Side-chain edits in a nanobody against an attacin-B-like protein

The target is an attacin-B-like protein from Papilio, or possibly one domain of it: MPLEANGIENLDKSKDVGVSFTKGNVFGSASLEGYKDASNSPKPKGPSYNAASGSLGVFSEAGHSAGLTATHRPDFGNQVTAAGNLNVLNKGNHKVDVNAFTTKNFPTGPTPNYSTHGAGANYQYKDIANVGASVARIPIAQRTNYSISTGLKLHQTPTSSLSANIGASKIDAPYSKGNWSQNAFFHYQKKF

The starting nanobody, numbered sequentially along the chain, is: EVQLLESGGGLVQPGGSLRLSCAASGFPFRLYGMSWVRQAPGKGPEWVSGIGAWGVQTYYARSVEGRFTISRDNSKNTLYLQMNSLRAEDTAVYYCAKGFDPTGRRSRSGFFHRGQGTLVTVSS

Structure prediction before any mutation:
């Protein structure tokens, strides 16, 4: 998909438009969300769009990737994210990836600049078992999110599969410690 | 062409749990952020959650934070939403949506590339 351009009109007559490209091992995109054309209706107070974003990055067929995204939101400020994924093991039936991101927020109001950071790892055994874990933190809010997920494929045919899954998540904050929320379930898919 | 197929909806009692899946095809899934958007009967669409292409950037609407968990499996081109502690107000058709970029940040683009939806009904 070397170049793609798309647009859609939302229920409030605003438009989301964007372009994306892939050339060699480089990908990029630019988008404008919530654009309000003056000719469609009288504009309400406020900006003519909700967000403008641009991204640029690199990737490999082995699953490595890294990229930068910048977003301007007129009613909030600027956001810049750096993120990446590394395939750190891909041998035989075993695949391990690690990933991380950091976002810096530059609000236009009285809110101070702040960051969010996250990291995770995923293990895959063939196409039948996986385990993942991640953590994300907003240091100024002293807020930390944890997540663990597992999956096991119990049965598979060319048109169907059955999986068992176990997951857990938790949010900690200074005046509100969360409990682990856990679940386990089976998931059946059928392709027609 | 971009195809998104949601599944896993159903009827559940308040306090129950449900896991939604979205099978994606027709684009390089691992390079794009993904999101869930829901639409309750008689209401407009509401962004629920988003996840970055690399899997650790997660974002949630305040109404679901702490109860819902978004995840993805790039090897299976599948997006998930684990919904716990369900409430009557979570009743809606849930759609998965493809973003324009890898971040998965909150977006109105839930109608841009979305599937047919899967119905979640929370009723006692």
């Amino acid at each position: 998909m070397p170049l793609e351009a798309n647009g859609i009109e939302n229920l409030d007559k605003s438009k989301d438009v964007g372009v994306s490209f892939t050339k060699g091992n480089v990908f990029g995109s630019a988008s404008l969300e919530g654009y309000k054309d003056a000719s469609n209706s009288p504009k309400p107070k406020g900006p003519s769009y909700n967000a403008a974003s641009g991204s640029l990055g690199v990737f490999s067929e082995a699953g490595h990737s890294a990229g930068l995204t910048a977003t301007h939101r007129p009613d909030f400020g600027n956001q810049v994210t750096a993120a990446g994924n590394l395939n750190v093991l891909n041998k035989g039936n075993h695949k391990v990836d690690v990933n991380a991101f950091t976002t810096k927020n530059f609000p236009t109001g009285p809110t101070p600049n702040y960051s969010t950071h996250g990291a995770g790892a995923n293990y895959q055994y063939k196409d039948i078992a996986n385990v993942g874990a991640s953590v994300a933190r907003i240091p100024i809010a002293q807020r930390t999110n944890y997540s663990i997920s597992t999956g096991l494929k119990l049965h598979q045919t060319p048109t169907s599969s059955l999986s068992a899954n176990i997951g857990a998540s938790k949010i900690d904050a200074p005046y509100s410690k969360g409990n682990w929320s856990q679940n386990a379930f089976f998931h059946y898919q059928k392709k027609f | 062409e971009v195809q998104l197929l949601e599944s896993g909806g159903g009827l559940v009692q308040p306090g129950g749990s449900l896991r939604l899946s979205c099978a994606a095809s027709g684009f390089p899934f691992r390079l794009y952020g993904m999101s869930w958007v829901r639409q309750a009967p008689g209401k407009g669409p509401e962004w629920v959650s988003g996840i970055g292409a690399w899997g650790v950037q997660t974002y949630y609407a305040r109404s679901v934070e702490g109860r819902f968990t978004i995840s993805r499996d790039n090897s299976k081109n599948t997006l998930y939403l684990q919904m716990n502690s369900l409430r009557a107000e979570d009743t809606a058709v849930y759609y998965c949506a493809k973003g324009f970029d890898p971040t998965g940040r909150r977006s109105r683009s839930g109608f841009f590339h979305r599937g047919q939806g899967t119905l979640v009904t929370v009723s006692s």

All structures and effects on binding are computed rather than measured.

The starting nanobody serves as the working design, and the first edit is Leu31Tyr in CDR1, where leucine rests against target Phe27 and Phe59. On this prediction, Leu31Tyr would make binding weaker, so leucine stays. The variant has no reliable pose, but tyrosine may be too large or polar for this aromatic patch.

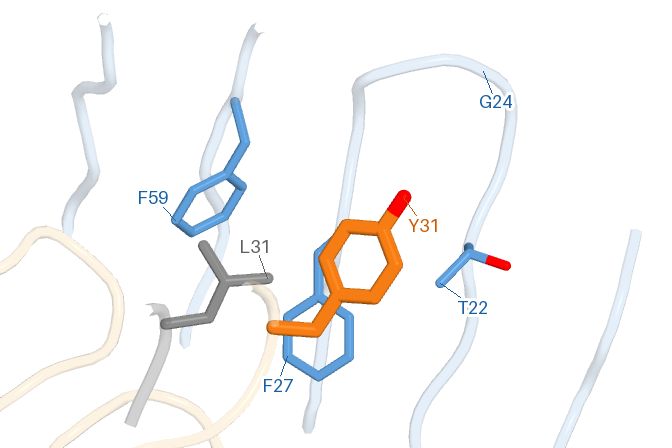
Leu31Tyr near target Phe27 and Phe59, with the old side chain gray, the new one orange and target residues blue. Each close-up shows one of several predicted models, with close polar atoms joined by dashes; only those that persist from model to model count as bonds in the text.

Arg105Leu replaces a CDR3 arginine that touches target Gln79 and hydrogen-bonds to Thr81, while lying near the like charge of target Arg73. Predicted affinity goes down, and the edit is dropped. The leucine's contacts are uncertain, though losing the hydrogen bond may cost more here than relieving the repulsion returns.

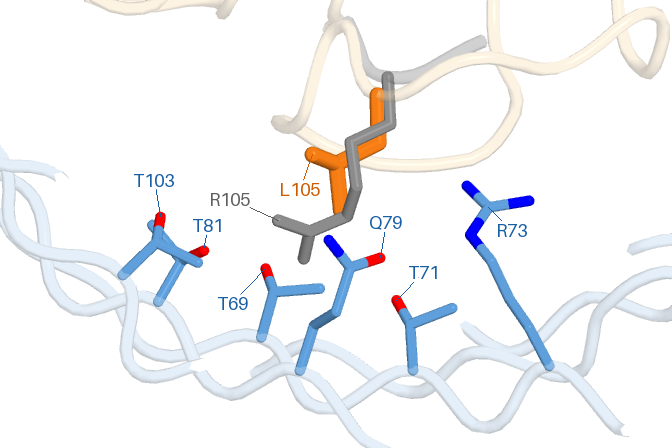
Arg105Leu near target Arg73, Gln79 and Thr81.

Arg105Gly removes the same side chain altogether. This variant underperforms the working design in predicted binding, so arginine remains. No dependable structure emerges, but glycine cannot supply the side-chain contacts and may also loosen the loop.

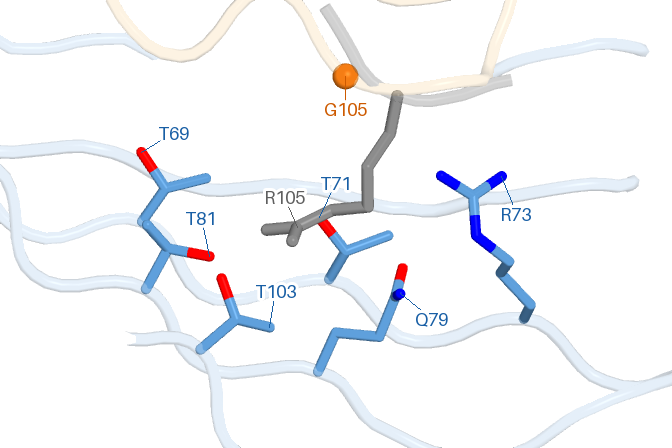
Arg105Gly near target Arg73, Gln79 and Thr81.

Arg30Phe changes a CDR1 residue that lies against target Phe59 and hydrogen-bonds to the backbone of target Ser60. With Arg30Phe, modelled binding gets far worse, and the edit is set aside. The variant cannot be placed with confidence. A phenyl ring could in principle pair with target Phe59, but it offers no donor for the backbone bond.

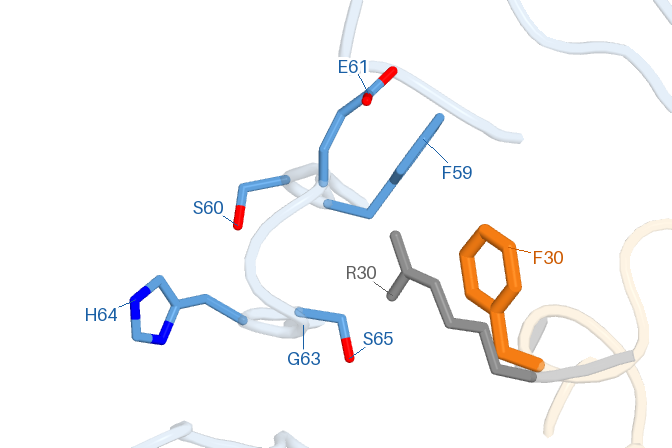
Arg30Phe, laid onto the working design's pose, near target Phe59, Ser60 and Ser65.

Gln57Phe alters CDR2 where glutamine touches target Phe101. By this calculation, the edit would make binding much weaker, so glutamine is kept. The new contacts are unresolved, but an aromatic neighbor is evidently not reason enough to add a ring.

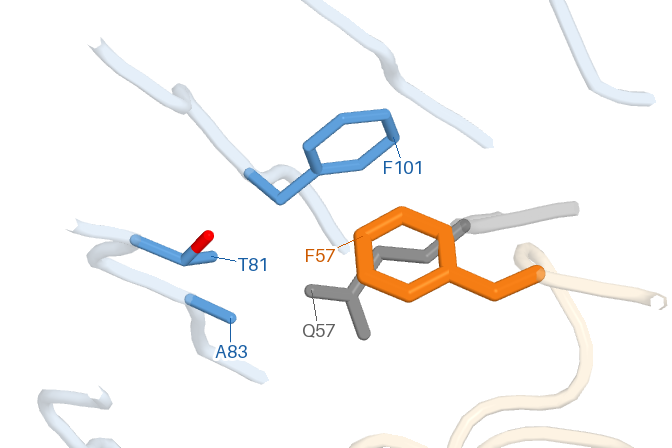
Gln57Phe near target Thr81, Ala83 and Phe101.

Leu31Ile puts an isomer in place of the leucine beside target Phe27 and Phe59. Predicted affinity is essentially flat, and the working design keeps leucine. Isoleucine touches both rings too, which suggests that this patch accepts a medium aliphatic side chain more readily than tyrosine.

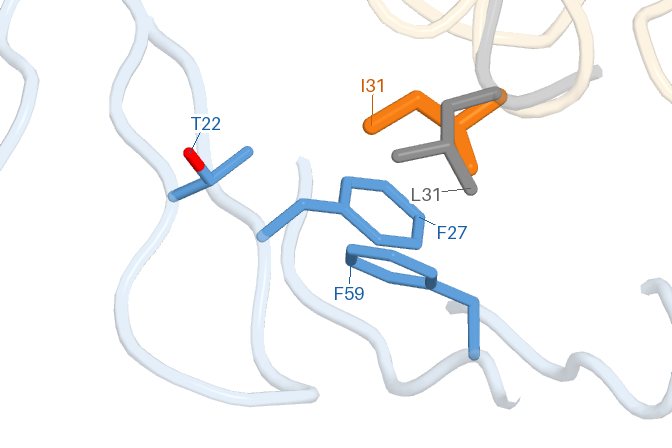
Leu31Ile near target Thr22, Phe27 and Phe59.

Gln57Ile sets a branched hydrocarbon where glutamine meets target Phe101. The variant falls far short of the working design in computed binding and is dropped. Without a trustworthy pose the cause is unclear, although two poor hydrophobic replacements suggest that glutamine's polarity or flexible shape matters.

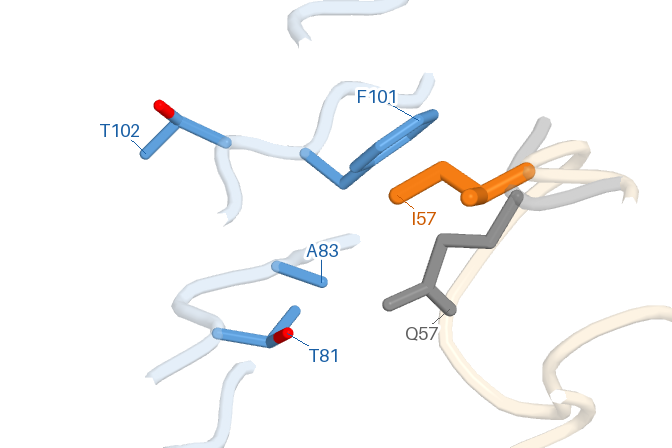
Gln57Ile, laid onto the working design's pose, near target Ala83 and Phe101.

Arg30Trp replaces the arginine that contacts target Phe59 and the Ser60 backbone. When it comes to Arg30Trp, predicted binding gets much worse, and arginine stays. The pose is again uncertain. Taken with phenylalanine, the result suggests that a rigid ring cannot stand in for a long, flexible hydrogen-bond donor.

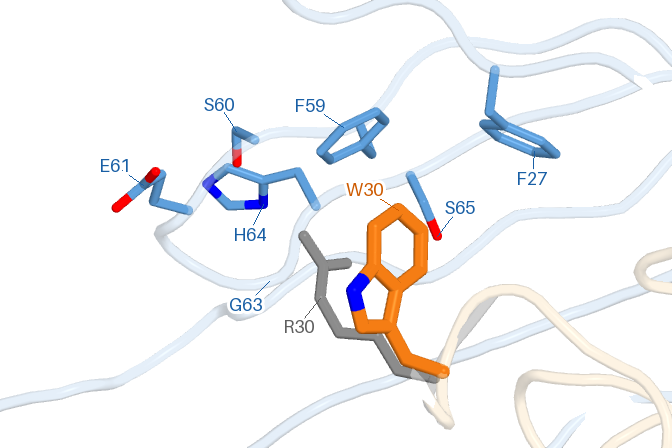
Arg30Trp, laid onto the working design's pose, near target Phe59, Ser60 and Glu61.

Thr103Arg lengthens a CDR3 residue that sits against target Thr69. On this prediction, binding would be weaker, so the edit is not kept. The arginine cannot be located reliably, but it may crowd a site suited to a short, neutral side chain.

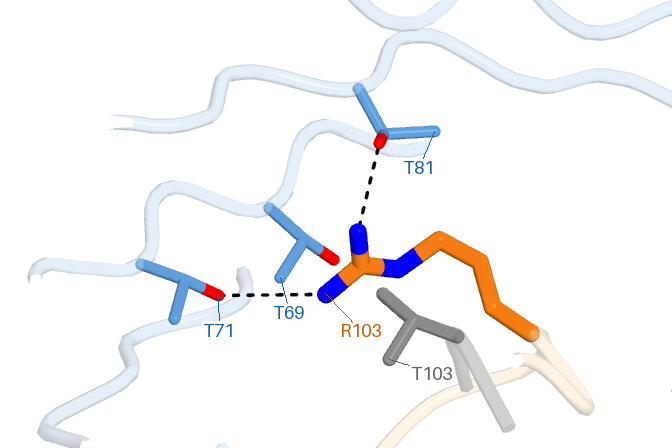
Binder edit Thr103Arg near target Thr69, Thr71 and Thr81.

Phe100Val shrinks a CDR3 residue that touches target Asn6, Val17, Gly18 and Ser31, and whose backbone hydrogen-bonds to target Ser29. Computed affinity drops, and phenylalanine is retained. No clear pose is available, but valine probably covers less surface while offering no polar contact in exchange.

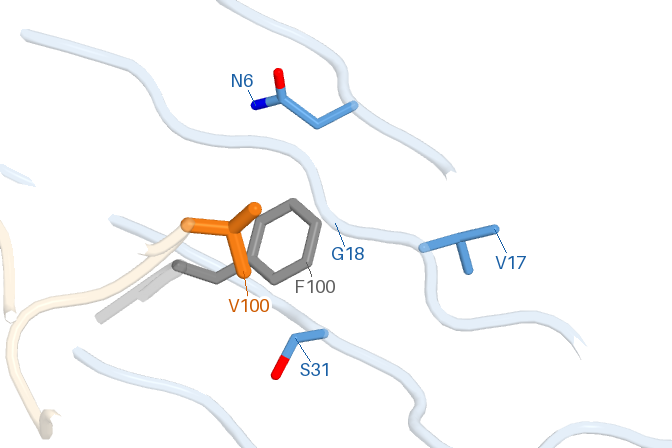
Phe100Val near target Asn6, Val17, Gly18 and Ser31.

Trp54Leu replaces a CDR2 tryptophan spread across target Ser65, Ala66, Ala83, Gly84, Asn85 and Asn99. Its side chain hydrogen-bonds to target Ser65 and its backbone to target Asn99. The variant greatly underperforms the working design in predicted binding and is discarded. Its contacts are unknown, but these mostly small strand residues plausibly form a flat surface that leucine cannot cover.

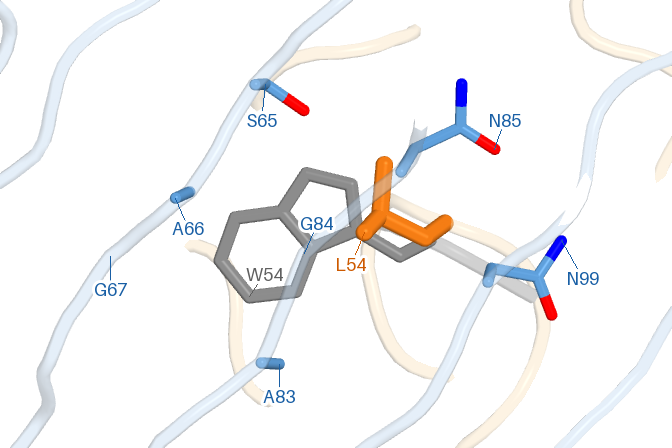
Trp54Leu, laid onto the working design's pose, near target Ser65, Ala83, Gly84 and Asn99.

Pro102Phe changes a CDR3 proline whose only contact is target Phe27. With Pro102Phe, predicted binding gets far better, and this variant becomes the working design. Phenylalanine keeps that contact and extends over target Gly67, Leu68, Thr69 and Ala83, while binder Tyr32 loses its hydrogen bond and packing with target Ser20. The ring likely fills space left open above the small glycine and alanine, more than repaying the loss.

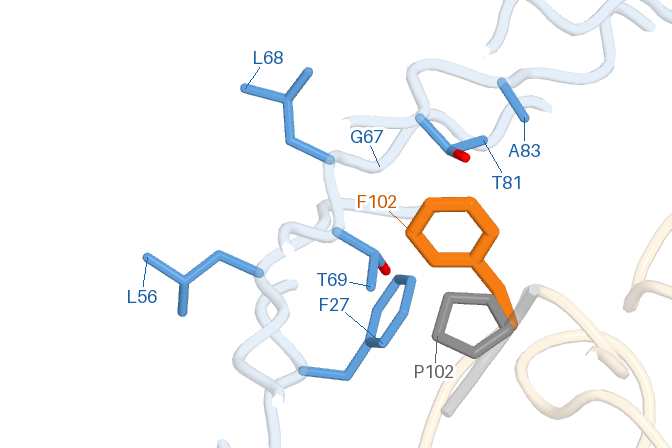
Pro102Phe near target Phe27, Gly67, Leu68, Thr69 and Ala83.

Thr58Ile alters a CDR2 residue with no steady target contact. By this calculation, the edit would leave binding about the same, and it is not carried forward. Isoleucine makes no lasting contact either, which probably explains the tolerance. Elsewhere, binder Val56 picks up target Ala100, and binder Phe102 loses touch with target Phe27.

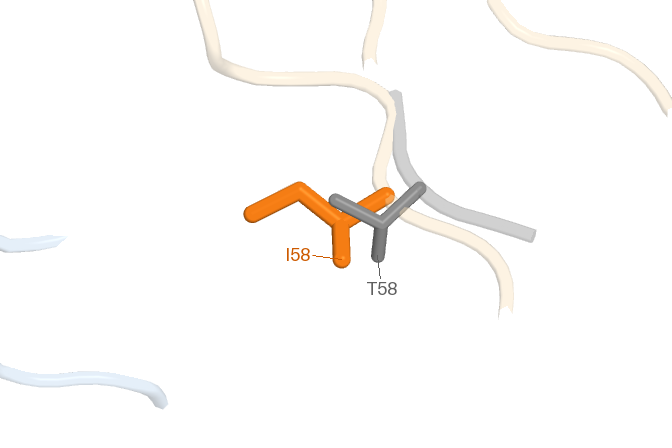
Thr58Ile, with no target residue close enough to be drawn.

Thr103Lys replaces the binder threonine that now rests on both Thr69 and Thr81 of the target. Predicted affinity falls sharply, so threonine stays. Lysine touches target Thr81 but no longer Thr69. As with arginine, a long, positive side chain seems ill suited to this compact, neutral site.

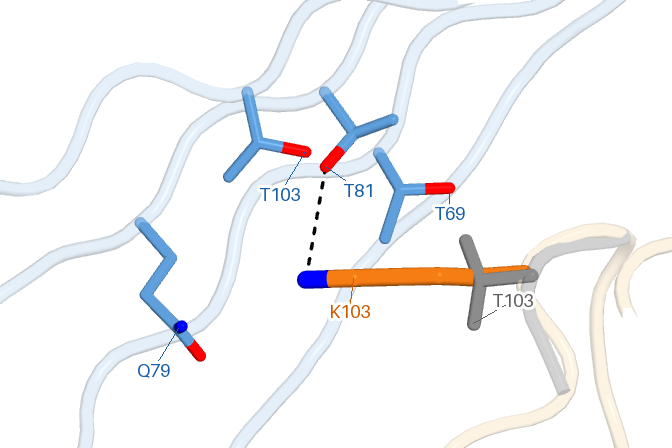
Binder edit Thr103Lys near target Thr69, Gln79 and Thr81.

His113Val changes a CDR3 histidine that, in the working design, touches and hydrogen-bonds to target Glu4. The variant parallels the working design in modelled binding and is not adopted. Valine only grazes target Asn6, while binder Val56, Gln82 and Phe100 gain contacts with target Ala100, Asn183 and Val17, respectively. Either the histidine's bond contributes little or these gains offset its loss.

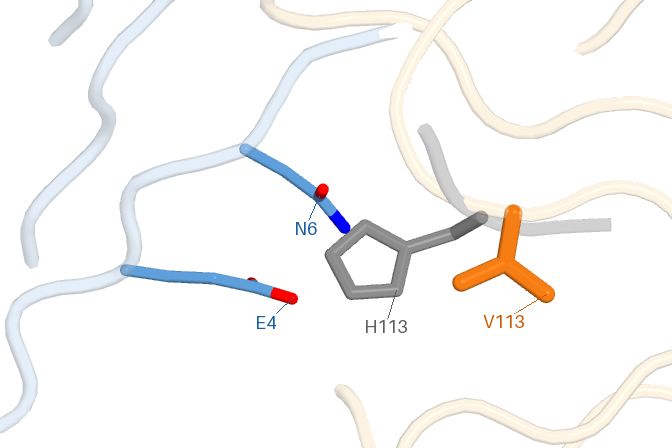
His113Val near target Glu4 and Asn6.

Phe100Asn puts a small amide in place of the ring, which now lies over target Gly18, Val19 and Ser20. When it comes to Phe100Asn, predicted binding gets better, and the edit joins Pro102Phe in the working design. Asparagine hydrogen-bonds to the backbone of target Val19 and Ala30, and its own backbone keeps the bond to target Ser29. Binder Ser75 also gains a hydrogen bond to target Gln124, and binder Val56 and Gln82 meet target Ala100 and Asn183. Since valine fared worse on the starting design, the benefit probably comes from the amide's bonds rather than smaller size alone.

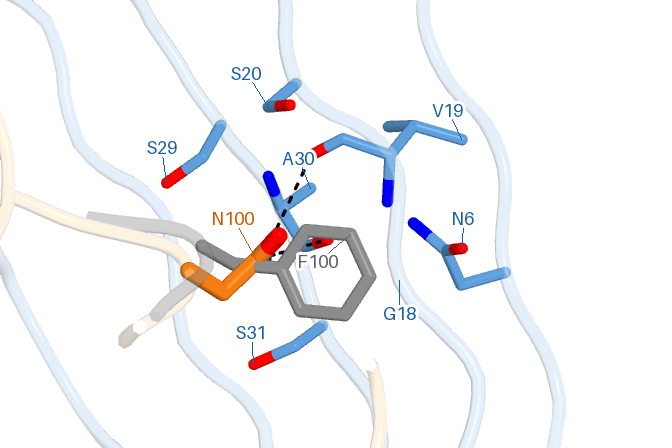
Phe100Asn near target Gly18, Val19, Ser20, Ser29 and Ala30.

Trp54Phe trims the CDR2 ring, which now touches target Phe27 as well as the patch around Ala83 and Gly84. On this prediction, binding would be weaker, so tryptophan remains. Phenylalanine keeps target Ser65, Ala83, Gly84 and Asn85 and the backbone bond to Asn99, but no longer packs against target Phe27, Ala66 or Asn99. Binder Arg30 loses a hydrogen bond to target Ser65, and binder Val56 leaves target Gly118. New hydrogen bonds from binder Tyr32 and Arg108 to target Ser20 and Ser14 apparently do not compensate. With the leucine result, this suggests that both flatness and breadth matter.

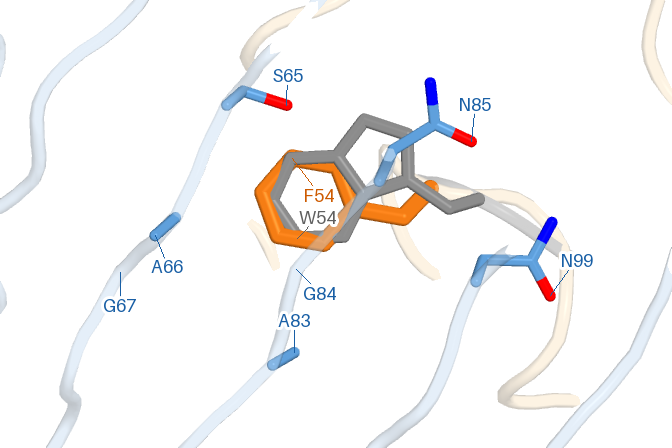
Trp54Phe near target Ser65, Ala66, Ala83, Gly84, Asn85 and Asn99.

Arg105Leu is made again, now in a design where arginine hydrogen-bonds to target Thr71, Gln79 and Thr81 and still lies near target Arg73. Predicted affinity stays roughly level, and arginine is kept. Leucine rests against target Gln79 without those bonds, while binder Arg108 gains packing and a salt bridge with target Asp16. That gain and the relief of repulsion may balance the loss. The same edit was unfavorable in the starting design, so its effect appears to depend on the rest of the loop.

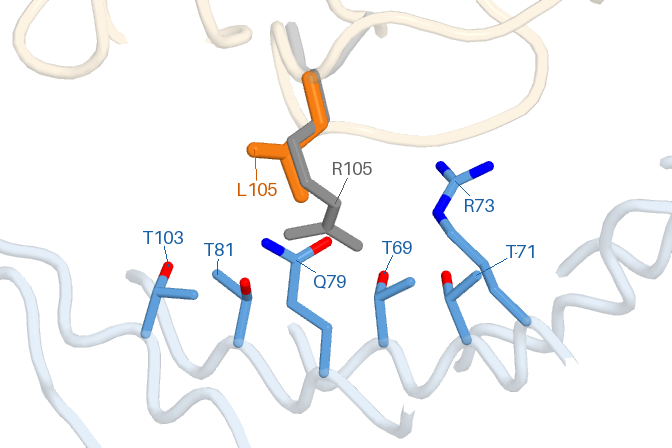
Arg105Leu near target Thr71, Arg73, Gln79 and Thr81.

The best design overall carries Pro102Phe and Phe100Asn. It is predicted to bind far better than the start, and its interface is modelled with moderate confidence.

Its sequence is: EVQLLESGGGLVQPGGSLRLSCAASGFPFRLYGMSWVRQAPGKGPEWVSGIGAWGVQTYYARSVEGRFTISRDNSKNTLYLQMNSLRAEDTAVYYCAKGNDFTGRRSRSGFFHRGQGTLVTVSS

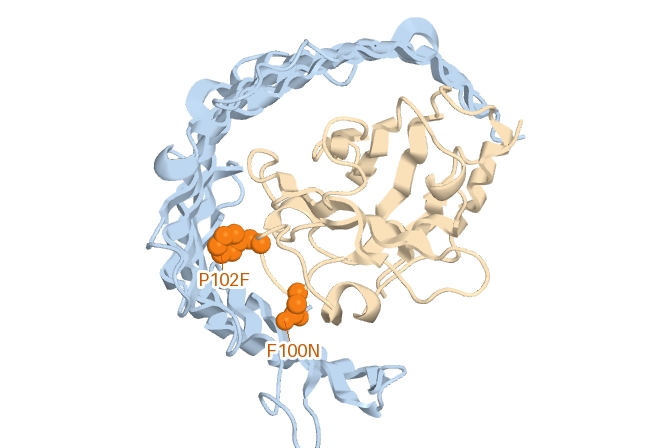
The whole final complex, with the target pale blue, the binder pale orange, and binder Asn100 and Phe102 as orange spheres.

For this target, the predictions favor broad aromatic rings over the small residues of its strands: binder Trp54 across target Ala66, Ala83 and Gly84, and binder Phe102 across target Gly67 and Ala83. They favor hydrogen bonding where the target's backbone is within reach, through asparagine at binder position 100 and arginine at 30. Around these, the binder does best with leucine or isoleucine at 31, glutamine at 57 and a short, neutral threonine at 103. Arginine is the safer choice at 105, although leucine matches it in the final background, and positions 58 and 113 tolerate the replacements tried.

The predictions disfavor a smaller side chain at binder position 54, aromatics at 30, tyrosine at 31, hydrophobic replacements at 57, valine at 100, long positive side chains at 103 and glycine at 105. Added hydrophobic bulk appears to help where it has open surface to cover, and often hurts where it displaces a polar residue already in contact with the target.